# Binder designs against peptidase M20 domain-containing protein C757.05c

The target was peptidase M20 domain-containing protein C757.05c from Schizosaccharomyces pombe.

Target sequence: GPLNFGYLSWGQHSILEQDSVQLISHQSLLPAGDNLISLHKSLVEIESLGGNEVNVSDFLKSYLESKGLTVELQRVSSNPTVRDNVYAYLGSQRNTKVVLTSHIDTVNPFLPYYIEGDKIHGRGSCDAKSSVAAQIFAMLELMSEGKVQEGDLSLLFVVGEEIDGIGMKTVANKLNADWEVAIFGEPTENKLGVGHKGNFRFDVYAHGKACHSGYPQEGFSAIEFLLRQCVKLMDTDLPKSKLLGPSTINIGTIEGGAAANILAAEAKAEVFIRVAEDIETIRDIAEDLFDTEHSEIKVIQYSPPQYLDYDIPGMDTVVLAYATDIPYLSDRKMKIYLFGPGSIREAHGPNEYVTFSQLFEGLNGYKRMVMYNLR

Starting minibinder sequence: DEVEITVTYTVNGREETYTAMFENPRNSIHAILILLEKIARKGAKEVTITVTSEDPEALERLAEEIKEALEKLGYKSVEITVEGNKVTITAKE

In silico complex, binder last:
């Protein structure tokens, strides 16, 4: 037999009394043919880390064309790599009443596909290739049942959600397709997301004048200024949302100075606000505190909170702590839903998985949501 | 502990209303001052602020702080009216 020993460490790939962890892969037990599980497997096995999505885009184009759909690849960038969004629909009508949409990139690192019990493991198995697979099969099943036709439903799969949002941003600016309803896929444990908080990230650069600390009247301490303003920010109660709860403030880093006996000429803080309500007022507060003669702000991320539709009878709801690509489409006059298999708690971790039941429940959920909105 | 603020004002003949909720009334005055300053810069000649809270100490404190802020912004007539768990502050230029 392989190793023993005895006694094991994390990260080991063959260490244990190995007989038990060398479990037979359940891949030989997968259903044959073309079904929800086989599509999900194919998607998870294609590495699509953010910035490297082309292989999954090409797979989806071929797969969806083989199912009789018209497929457009929307070029997002070509340098350093080709990155294409995927837009698919029946016939020639590009405008549809409903669009099902998810992202096809995953976070780092790649994790291999395998099945253990009722869990399907792999990078992206939950976030968000579970939604991609379930959405595709929702459309295919509704087509075969005669319940959707040209103009009813489309599929939109985008790159870059986990890193830069460039895929959905390109859709918003350049795809030129109209929808009345968009259903976004993310891990919501198969519950309707009622909304999610926004993100306001900024850096503060404070400027002073160095001098010997014994003669502070000859200078201006950047650190003292920055500390005082950060305390004022933390002491400010920000607008809250009845639906999403309070906004939160995190001073993530603070740094500055050269030595204990010298007033600091420069200081910097990195600030992250999870925005529940009224990002414009929050920005006004930050500018009042930090855009002054002694400092300036550099905005890194400015994404308002998102409120969603959740009007489908009998479906449970959830408030989400994570942000999505939804805000890129929030200016459009349409209904927007958020729904998908699995839990965000598992999604970005080292043991990402989705269960078989979550995947099939997600499929049925998407079919229900589509039919509700086509009526 | 929650406090609801509604601000109603008229600019260029159009009435505008802003509503916000705050969880900690002891720390909400800074945000409220930023809002009032922004509204004053728009040229609002009359502003009505309604503060609603189940905490009577918070209502009293916020009403006085809002009144002081409005006077500092140049409103010459600032009146406070109390009705149960609601305080209305009306300010005129």
């Amino acid at each position: 037999g392989p190793l023993n020993f005895g006694y094991l460490s994390w990260g080991q790939h063959s260490i244990l009394e190995q007989d038990s962890v060398q479990l037979i892969s359940h891949q030989s037990l997968l259903p044959a043919g073309d079904n929800l599980i086989s599509l999900h497997k194919s998607l998870v096995e294609i590495e699509s880390l953010g910035g490297n999505e082309v292989n999954v885009s090409d797979f989806l184009k071929s797969y969806l064309e083989s199912k009789g759909l018209t497929v457009e690849l929307q070029r997002v960038s070509s340098n350093p790599t080709v990155r294409d969004n995927v837009y698919a629909y029946l016939g020639s009508q590009r405008n549809t009443k409903v669009v099902l949409t998810s992202h096809i990139d995953t976070v780092n690192p790649f994790l291999p596909y395998y099945i253990e019990g009722d869990k399907i493991h792999g990078r992206g198995s939950c976030d968000a290739k579970s939604s991609v697979a379930a959405q595709i099969f929702a459309m295919l099943e509704l087509m075969s049942e005669g319940k959707v036709q040209e103009g009813d439903l489309s599929l939109l799969f985008v790159v870059g959600e986990e890193i830069d949002g460039i895929g959905m941003k390109t859709v918003a600016n350049k795809l030129n397709a109209d929808w009345e309803v968009a259903i976004f896929g993310e891990p919501t444990e198969n519950k309707l997301g009622v909304g999610h908080k926004g993100n306001f990230r900024f850096d503060v650069y404070a400027h002073g004048k160095a001098c010997h600390s014994g003669y502070p009247q000859e200078g201006f301490s950047a650190i003292e200024f920055l500390l005082r303003q950060c305390v004022k920010l933390m002491d400010t109660d920000l607008p809250k949302s009845k639906l999403l709860g309070p906004s939160t403030i995190n001073i993530g880093t603070i740094e500055g100075g050269a030595a204990a006996n010298i007033l600091a000429a420069e200081a910097k803080a990195e600030v992250f606000i999870r925005v529940a309500e009224d990002i414009e007022t929050i920005r006004d507060i930050a500018e009042d505190l930090f855009d002054t003669e002694h400092s300036e702000i550099k905005v890194i991320q400015y994404s308002p909170p998102q409120y969603l539709d959740y009007d489908i009878p009998g479906m449970d709801t959830v408030v989400l702590a994570y942000a999505t690509d939804i805000p890129y489409l929030s200016d459009r006059k349409m209904k927007i839903y958020l729904f998908g298999p699995g839990s965000i708690r598992e999604a970005h971790g080292p043991n990402e998985y989705v269960t078989f039941s979550q995947l099939f429940e997600g499929l049925n959920g998407y079919k229900r949501m589509v039919m509700y909105n086509l009526r | 502990d929650e406090v609801e603020i509604t601000v109603t004002y008229t600019v260029n003949g159009r009435e505008e209303t802003y509503t916000a909720m705050f969880e900690n009334p002891r720390n909400s005055i800074h945000a409220i001052l930023i809002l009032l300053e922004k509204i004053a810069r728009k040229g609002a000649k009359e502003v009505t602020i309604t503060v609603t809270s189940e905490d009577p100490e918070a209502l009293e404190r916020l009403a006085e702080e809002i009144k002081e802020a409005l006077e500092k912004l140049g409103y010459k007539s600032v009146e406070i009216t109390v009705e149960g768990n609601k305080v209305t502050i009306t300010a005129k230029e």

All structures and effects on binding described here were predicted by computation, and none was measured.

## The binder's loop and the start of its helix

Design 1 made two changes to the starting binder, E23K in a loop and N27R in helix 1. Neither old residue had assignable contacts, because the starting design had no reliable position on the target. The pair was predicted to weaken binding. This variant could not be placed with confidence either, so no contacts explained the difference. The start remained the working design.

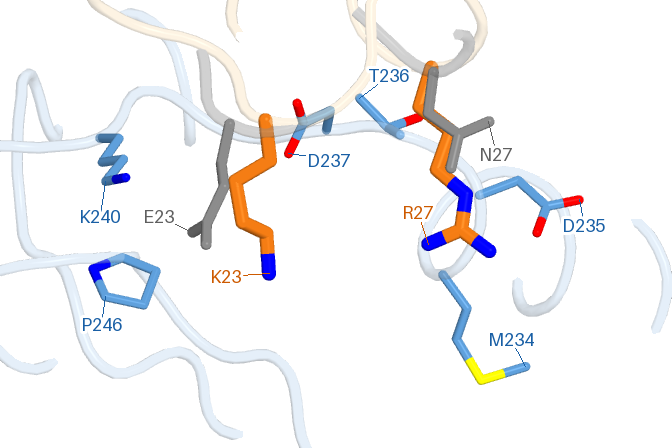
Binder changes N27R and E23K near target D235, D237 and K240, with old side chains in gray, new ones in orange and target residues in blue. Throughout, dashed lines are the polar contacts of just the one model drawn; the text counts only contacts that most of the models share.

Design 2 combined N27K and K42R, both in helix 1 and again without known contacts beforehand. These changes were predicted to strengthen binding, and both entered the working design. The binder now had a defined pose, in which K27 lay against target loop residues D235 and D237 and made a backbone-to-backbone hydrogen bond with the latter. Binder R42 had no lasting contact with the target. A lysine plausibly suited this acidic loop, although its effect was not separated from that of K42R.

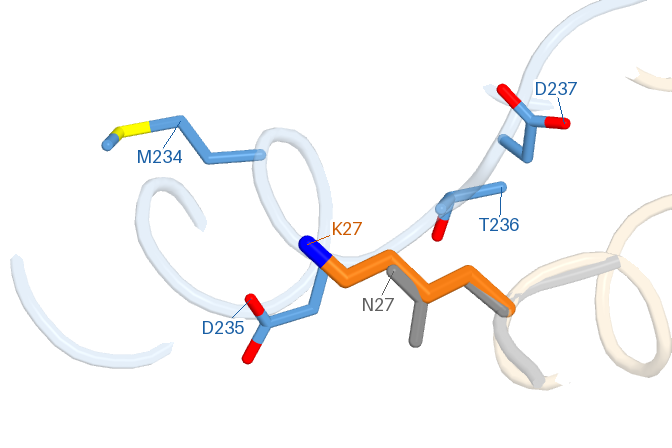
Binder change N27K beside target M234, D235, T236 and D237.

Design 3 paired F22Y in strand 2 with K27N. Binder F22 had rested on target D237, L238 and P239, next to the contacts of K27 with target D235 and D237. Binding was predicted to weaken greatly, and the changes were dropped. No dependable pose remained. The added hydroxyl may have fitted poorly against the loop, or the shorter, neutral asparagine may have held it less well.

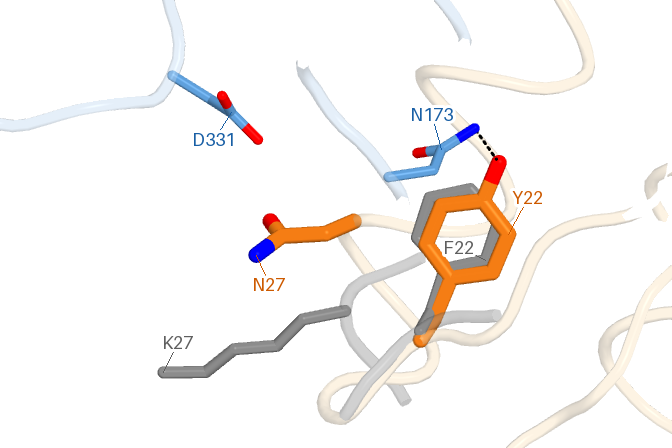
F22Y and K27N, with the old binder laid onto the new pose and target N173 and D331 drawn.

## The helix face and the neighbouring strand

Design 4 carried only I34N, at a helix 1 position that had touched target helix residues D284, I285 and D288. This change alone was predicted to weaken binding sharply and was not kept. The binder lost its defined placement. The likely reason was that a small polar amide could not replace the hydrophobic packing of isoleucine between the two helices.

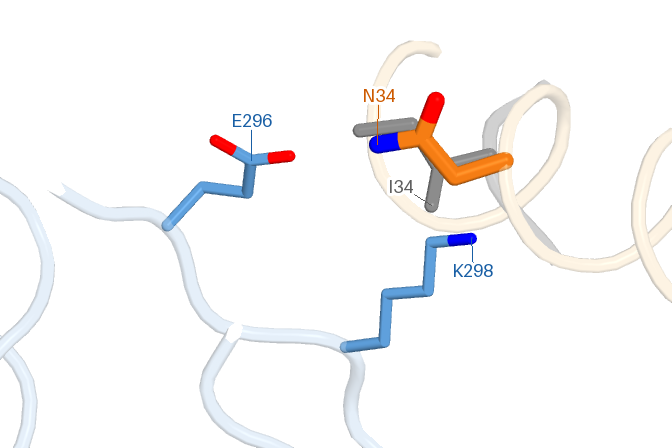
I34N, with the old binder superimposed on the new pose beside target E296 and K298.

In design 5, Y18H accompanied K27Y. Binder Y18, in strand 2, had leaned on target D278 and hydrogen-bonded to it, while K27 had met target D235 and D237. The combination was predicted to weaken binding severely, so the working design stood. Without a trustworthy pose, the cause stayed open. Histidine may have been too short to reach its partner, and tyrosine removed a positive charge beside the acidic loop.

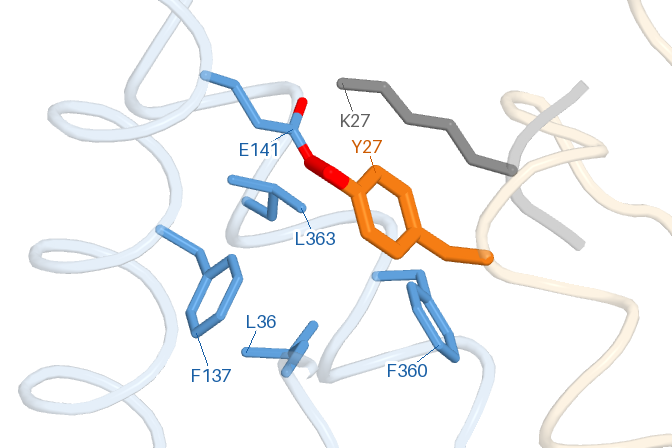
K27Y, with the old binder overlaid on the new pose near target L36, F137, E141, F360 and L363.

Design 6 introduced E37R and K38R in helix 1. Binder E37 had made no consistent target contact, whereas K38 had lain against target D284 and formed a salt bridge with it. Together the arginines were predicted to strengthen binding, and both were carried forward. R37 formed a salt bridge with target D288. R38 bridged to target D278 and D284, touched target E280 and T281, and hydrogen-bonded to that threonine. Arginine's long reach and broad charged group probably suited this cluster of carboxylates, and removing a glutamate may also have eased repulsion.

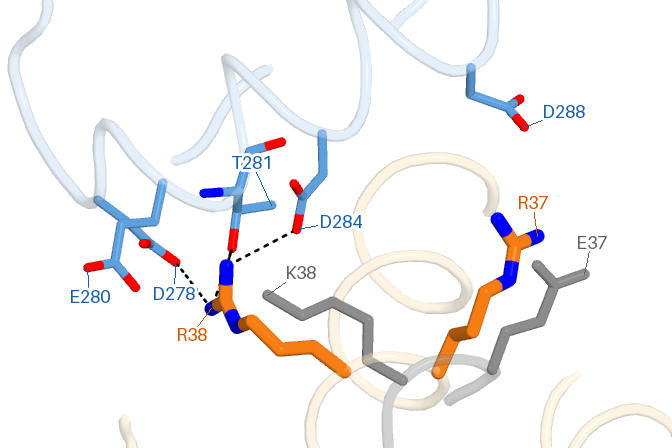
Binder changes K38R and E37R with target D278, E280, T281, D284 and D288.

Design 7 brought together M21Q, N24Y, H30T and I34N. In strand 2, M21 had shared a backbone hydrogen bond with target K240 and touched target K240 and K242. Loop residue N24 had made a backbone hydrogen bond to target D237. In the helix, H30 had hydrogen-bonded to target T236 and D288 and contacted target T236 and L289, while I34 had sat against the target helix. The set was predicted to weaken binding greatly and was discarded. No reliable pose emerged. Since I34N had caused a similar loss alone, little could be inferred about the other changes.

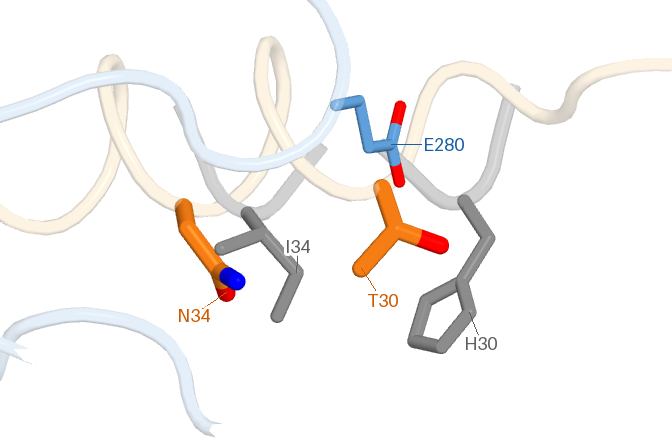
H30T and I34N, with the old binder laid onto the new pose and target E280 drawn.

## Between the target's loop and helix

Design 8 tested F22H with K27R. Binder F22 had covered target D237 to P239, and K27 had lain along target D235 and D237. Binding was predicted to weaken, and neither change was retained. H22 touched the same residues and added a hydrogen bond to the backbone of target D237. R27 kept the backbone pairing and gained a salt bridge with target D235 and hydrogen bonds to the backbone of target M234 and D235. However, binder M21 lost its packing against target K240 and K242, and binder E23 left target K240 and came near the like-charged target D237. These shifts may have outweighed the new polar contacts.

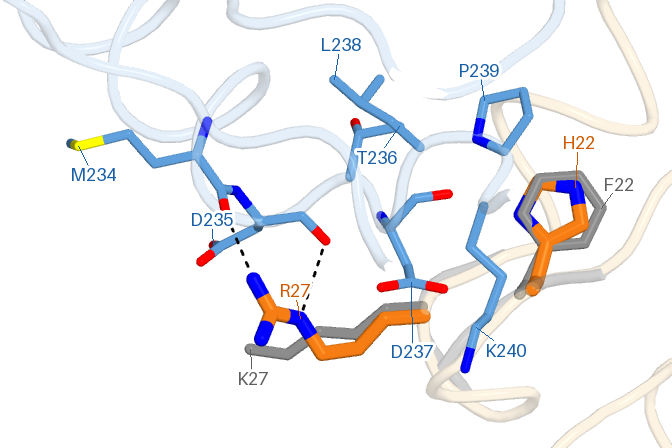
Binder changes F22H and K27R along target residues M234 to K240.

Design 9 consisted of F22W, H30W and R37K. Previously F22 had rested on the target loop, H30 had spanned target T236, D288 and L289, and R37 had paired with target D288. The changes were predicted to weaken binding by a wide margin and were set aside. The binder's position became uncertain. One or both tryptophans may have been too bulky, but no single change could be blamed.

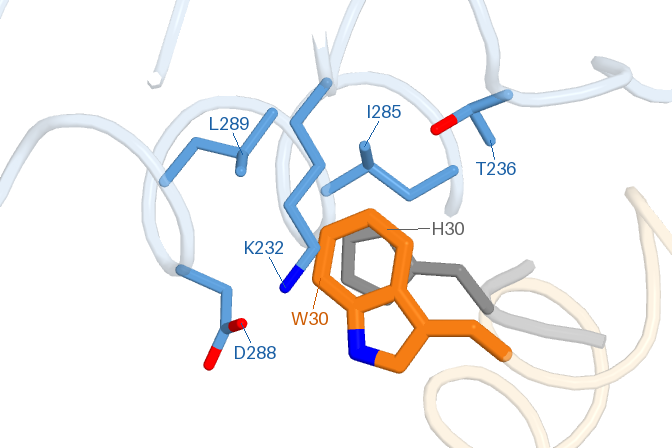
Binder change H30W among target K232, T236, I285, D288 and L289.

Design 10 made the changes A20Y, M21Y, H30Y and A31F. In strand 2, A20 had lacked a steady contact and M21 had lain against target K240 and K242. In the helix, H30 had hydrogen-bonded to target T236 and D288, while A31 had only grazed target T236, D237, T281 and I285. This set was predicted to strengthen binding greatly, and all four changes joined the working design.

Y20 now contacted target P239 and D278 and hydrogen-bonded to the aspartate, a bond that binder Y18 gave up. Y21 preserved the methionine's contacts. Y30 lay against target K232, T236, I285 and L289 and hydrogen-bonded to target D288, while F31 reached target P239, D278, T281 and I285. The rings probably filled space that the alanines had left empty, although the gain belonged to the whole group.

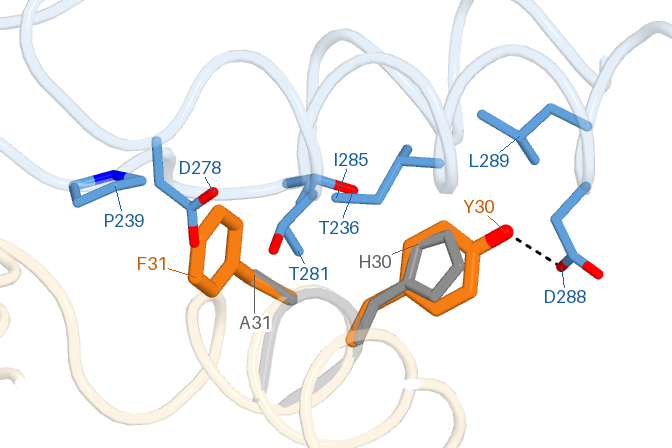
Binder changes H30Y and A31F with target T236, P239, D278, T281, I285, D288 and L289.

Design 11 applied N24L, S28Y, Y30N and F31T. Binder N24 had touched target D237 and made a backbone hydrogen bond to it, and helix residue S28 had just brushed the same aspartate. Y30 and F31 had both packed against target I285 and its surroundings. Binding was predicted to weaken steeply, and the working design was left as it was. The variant had no convincing pose. Exchanging the rings for small polar groups probably removed central packing, and a tyrosine at position 28 may have crowded the loop.

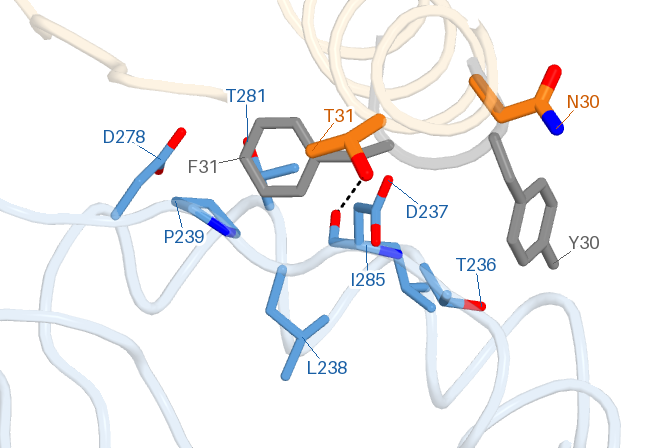
Binder changes F31T and Y30N near target T236 to P239, D278, T281 and I285.

Design 12 altered strand 2 through Y20A and F22D. Y20 had contacted target P239 and D278, and F22 had covered target D237 to P239. The pair was predicted to weaken binding drastically and was not adopted. Again the binder could not be placed reliably. Both rings had lain on target P239, so lost packing was a plausible cause, perhaps worsened by repulsion between the new aspartate and target D237.

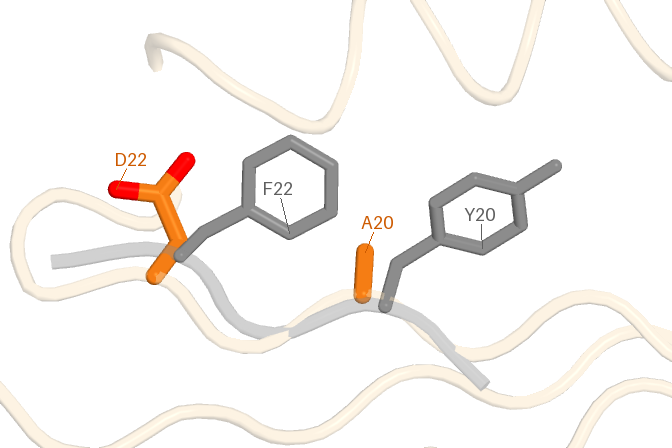
Y20A and F22D, with the old binder laid onto the new pose and no target residue close enough to draw.

## Beside target D284 and D288

Design 13 combined N24T, K27N, I34R and R37H. Binder N24 and K27 had held the target loop at D237, I34 had touched target T281, D284, I285 and D288, and R37 had formed a salt bridge with that last residue. These changes were predicted to weaken binding, and none was kept.

T24 and N27 maintained the backbone hydrogen bonds with target D237, but N27 did not reach target D235. R34 formed a salt bridge with target D288 while losing contact with target T281 and D284, and H37 had no stable partner. Elsewhere, binder R41 gained a salt bridge with target D284, and binder R38 lost its packing against target E280 and T281. The new charge pairs apparently did not make up for the looser fit.

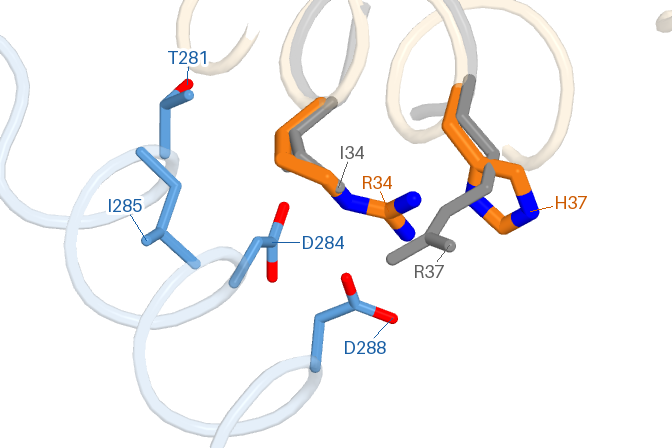
Binder changes I34R and R37H opposite target T281, D284, I285 and D288.

Design 14 isolated R37H, replacing the arginine that had paired with target D288. It was predicted to leave binding about the same, and the working design kept R37. The histidine made no persistent target contact. Binder E23 also lost its packing against target K240, and binder R38 lost a salt bridge with target E280. The bridge from position 37 therefore seemed dispensable, suggesting that the loss in design 13 arose mainly from its other changes.

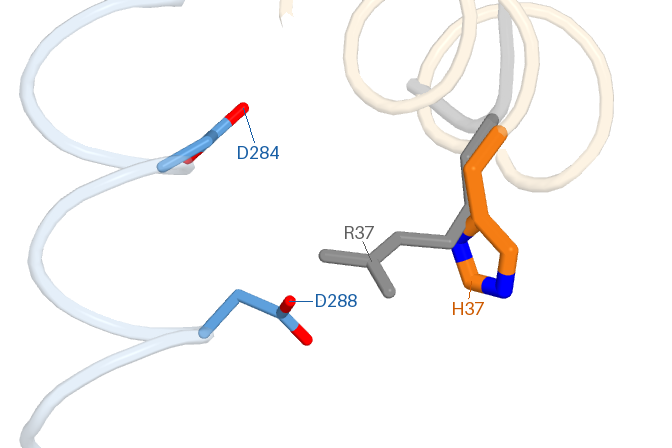
Binder change R37H beside target D284 and D288.

## The whole interface

Design 10 was the best of the series. Relative to the start it carried A20Y, M21Y, N27K, H30Y, A31F, E37R, K38R and K42R, which together were predicted to strengthen binding greatly and gave a confidently modelled interface.

Final sequence: DEVEITVTYTVNGREETYTYYFENPRKSIYFILILLRRIARRGAKEVTITVTSEDPEALERLAEEIKEALEKLGYKSVEITVEGNKVTITAKE

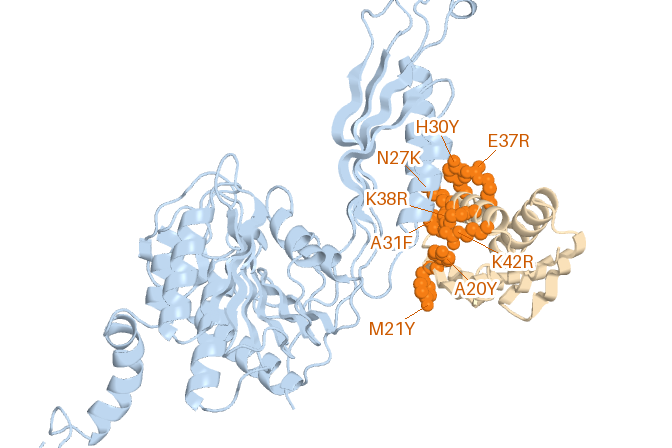
The final complex, with the target in pale blue, the binder in pale orange and side chains that differ from the start as orange spheres.

The predictions favored a binder that packed against both the target loop from T236 to K242 and the target helix from E280 to L289. Aromatic side chains at binder positions 20, 22, 30 and 31 supplied much of that packing, though they were only tested alongside other changes. The clearest single case was binder position 34, where hydrophobic isoleucine was strongly preferred to asparagine. Backbone hydrogen bonds from binder positions 21, 23, 24 and 27 ran along the target loop.

Around this core, the predictions favored positive side chains facing the target's acids, notably lysine at binder position 27 and arginine at 38, while position 37 tolerated histidine. They disfavored designs with small or polar residues in place of the core packing groups, with tryptophans at positions 22 and 30, or with extra salt bridges gained at the expense of close packing.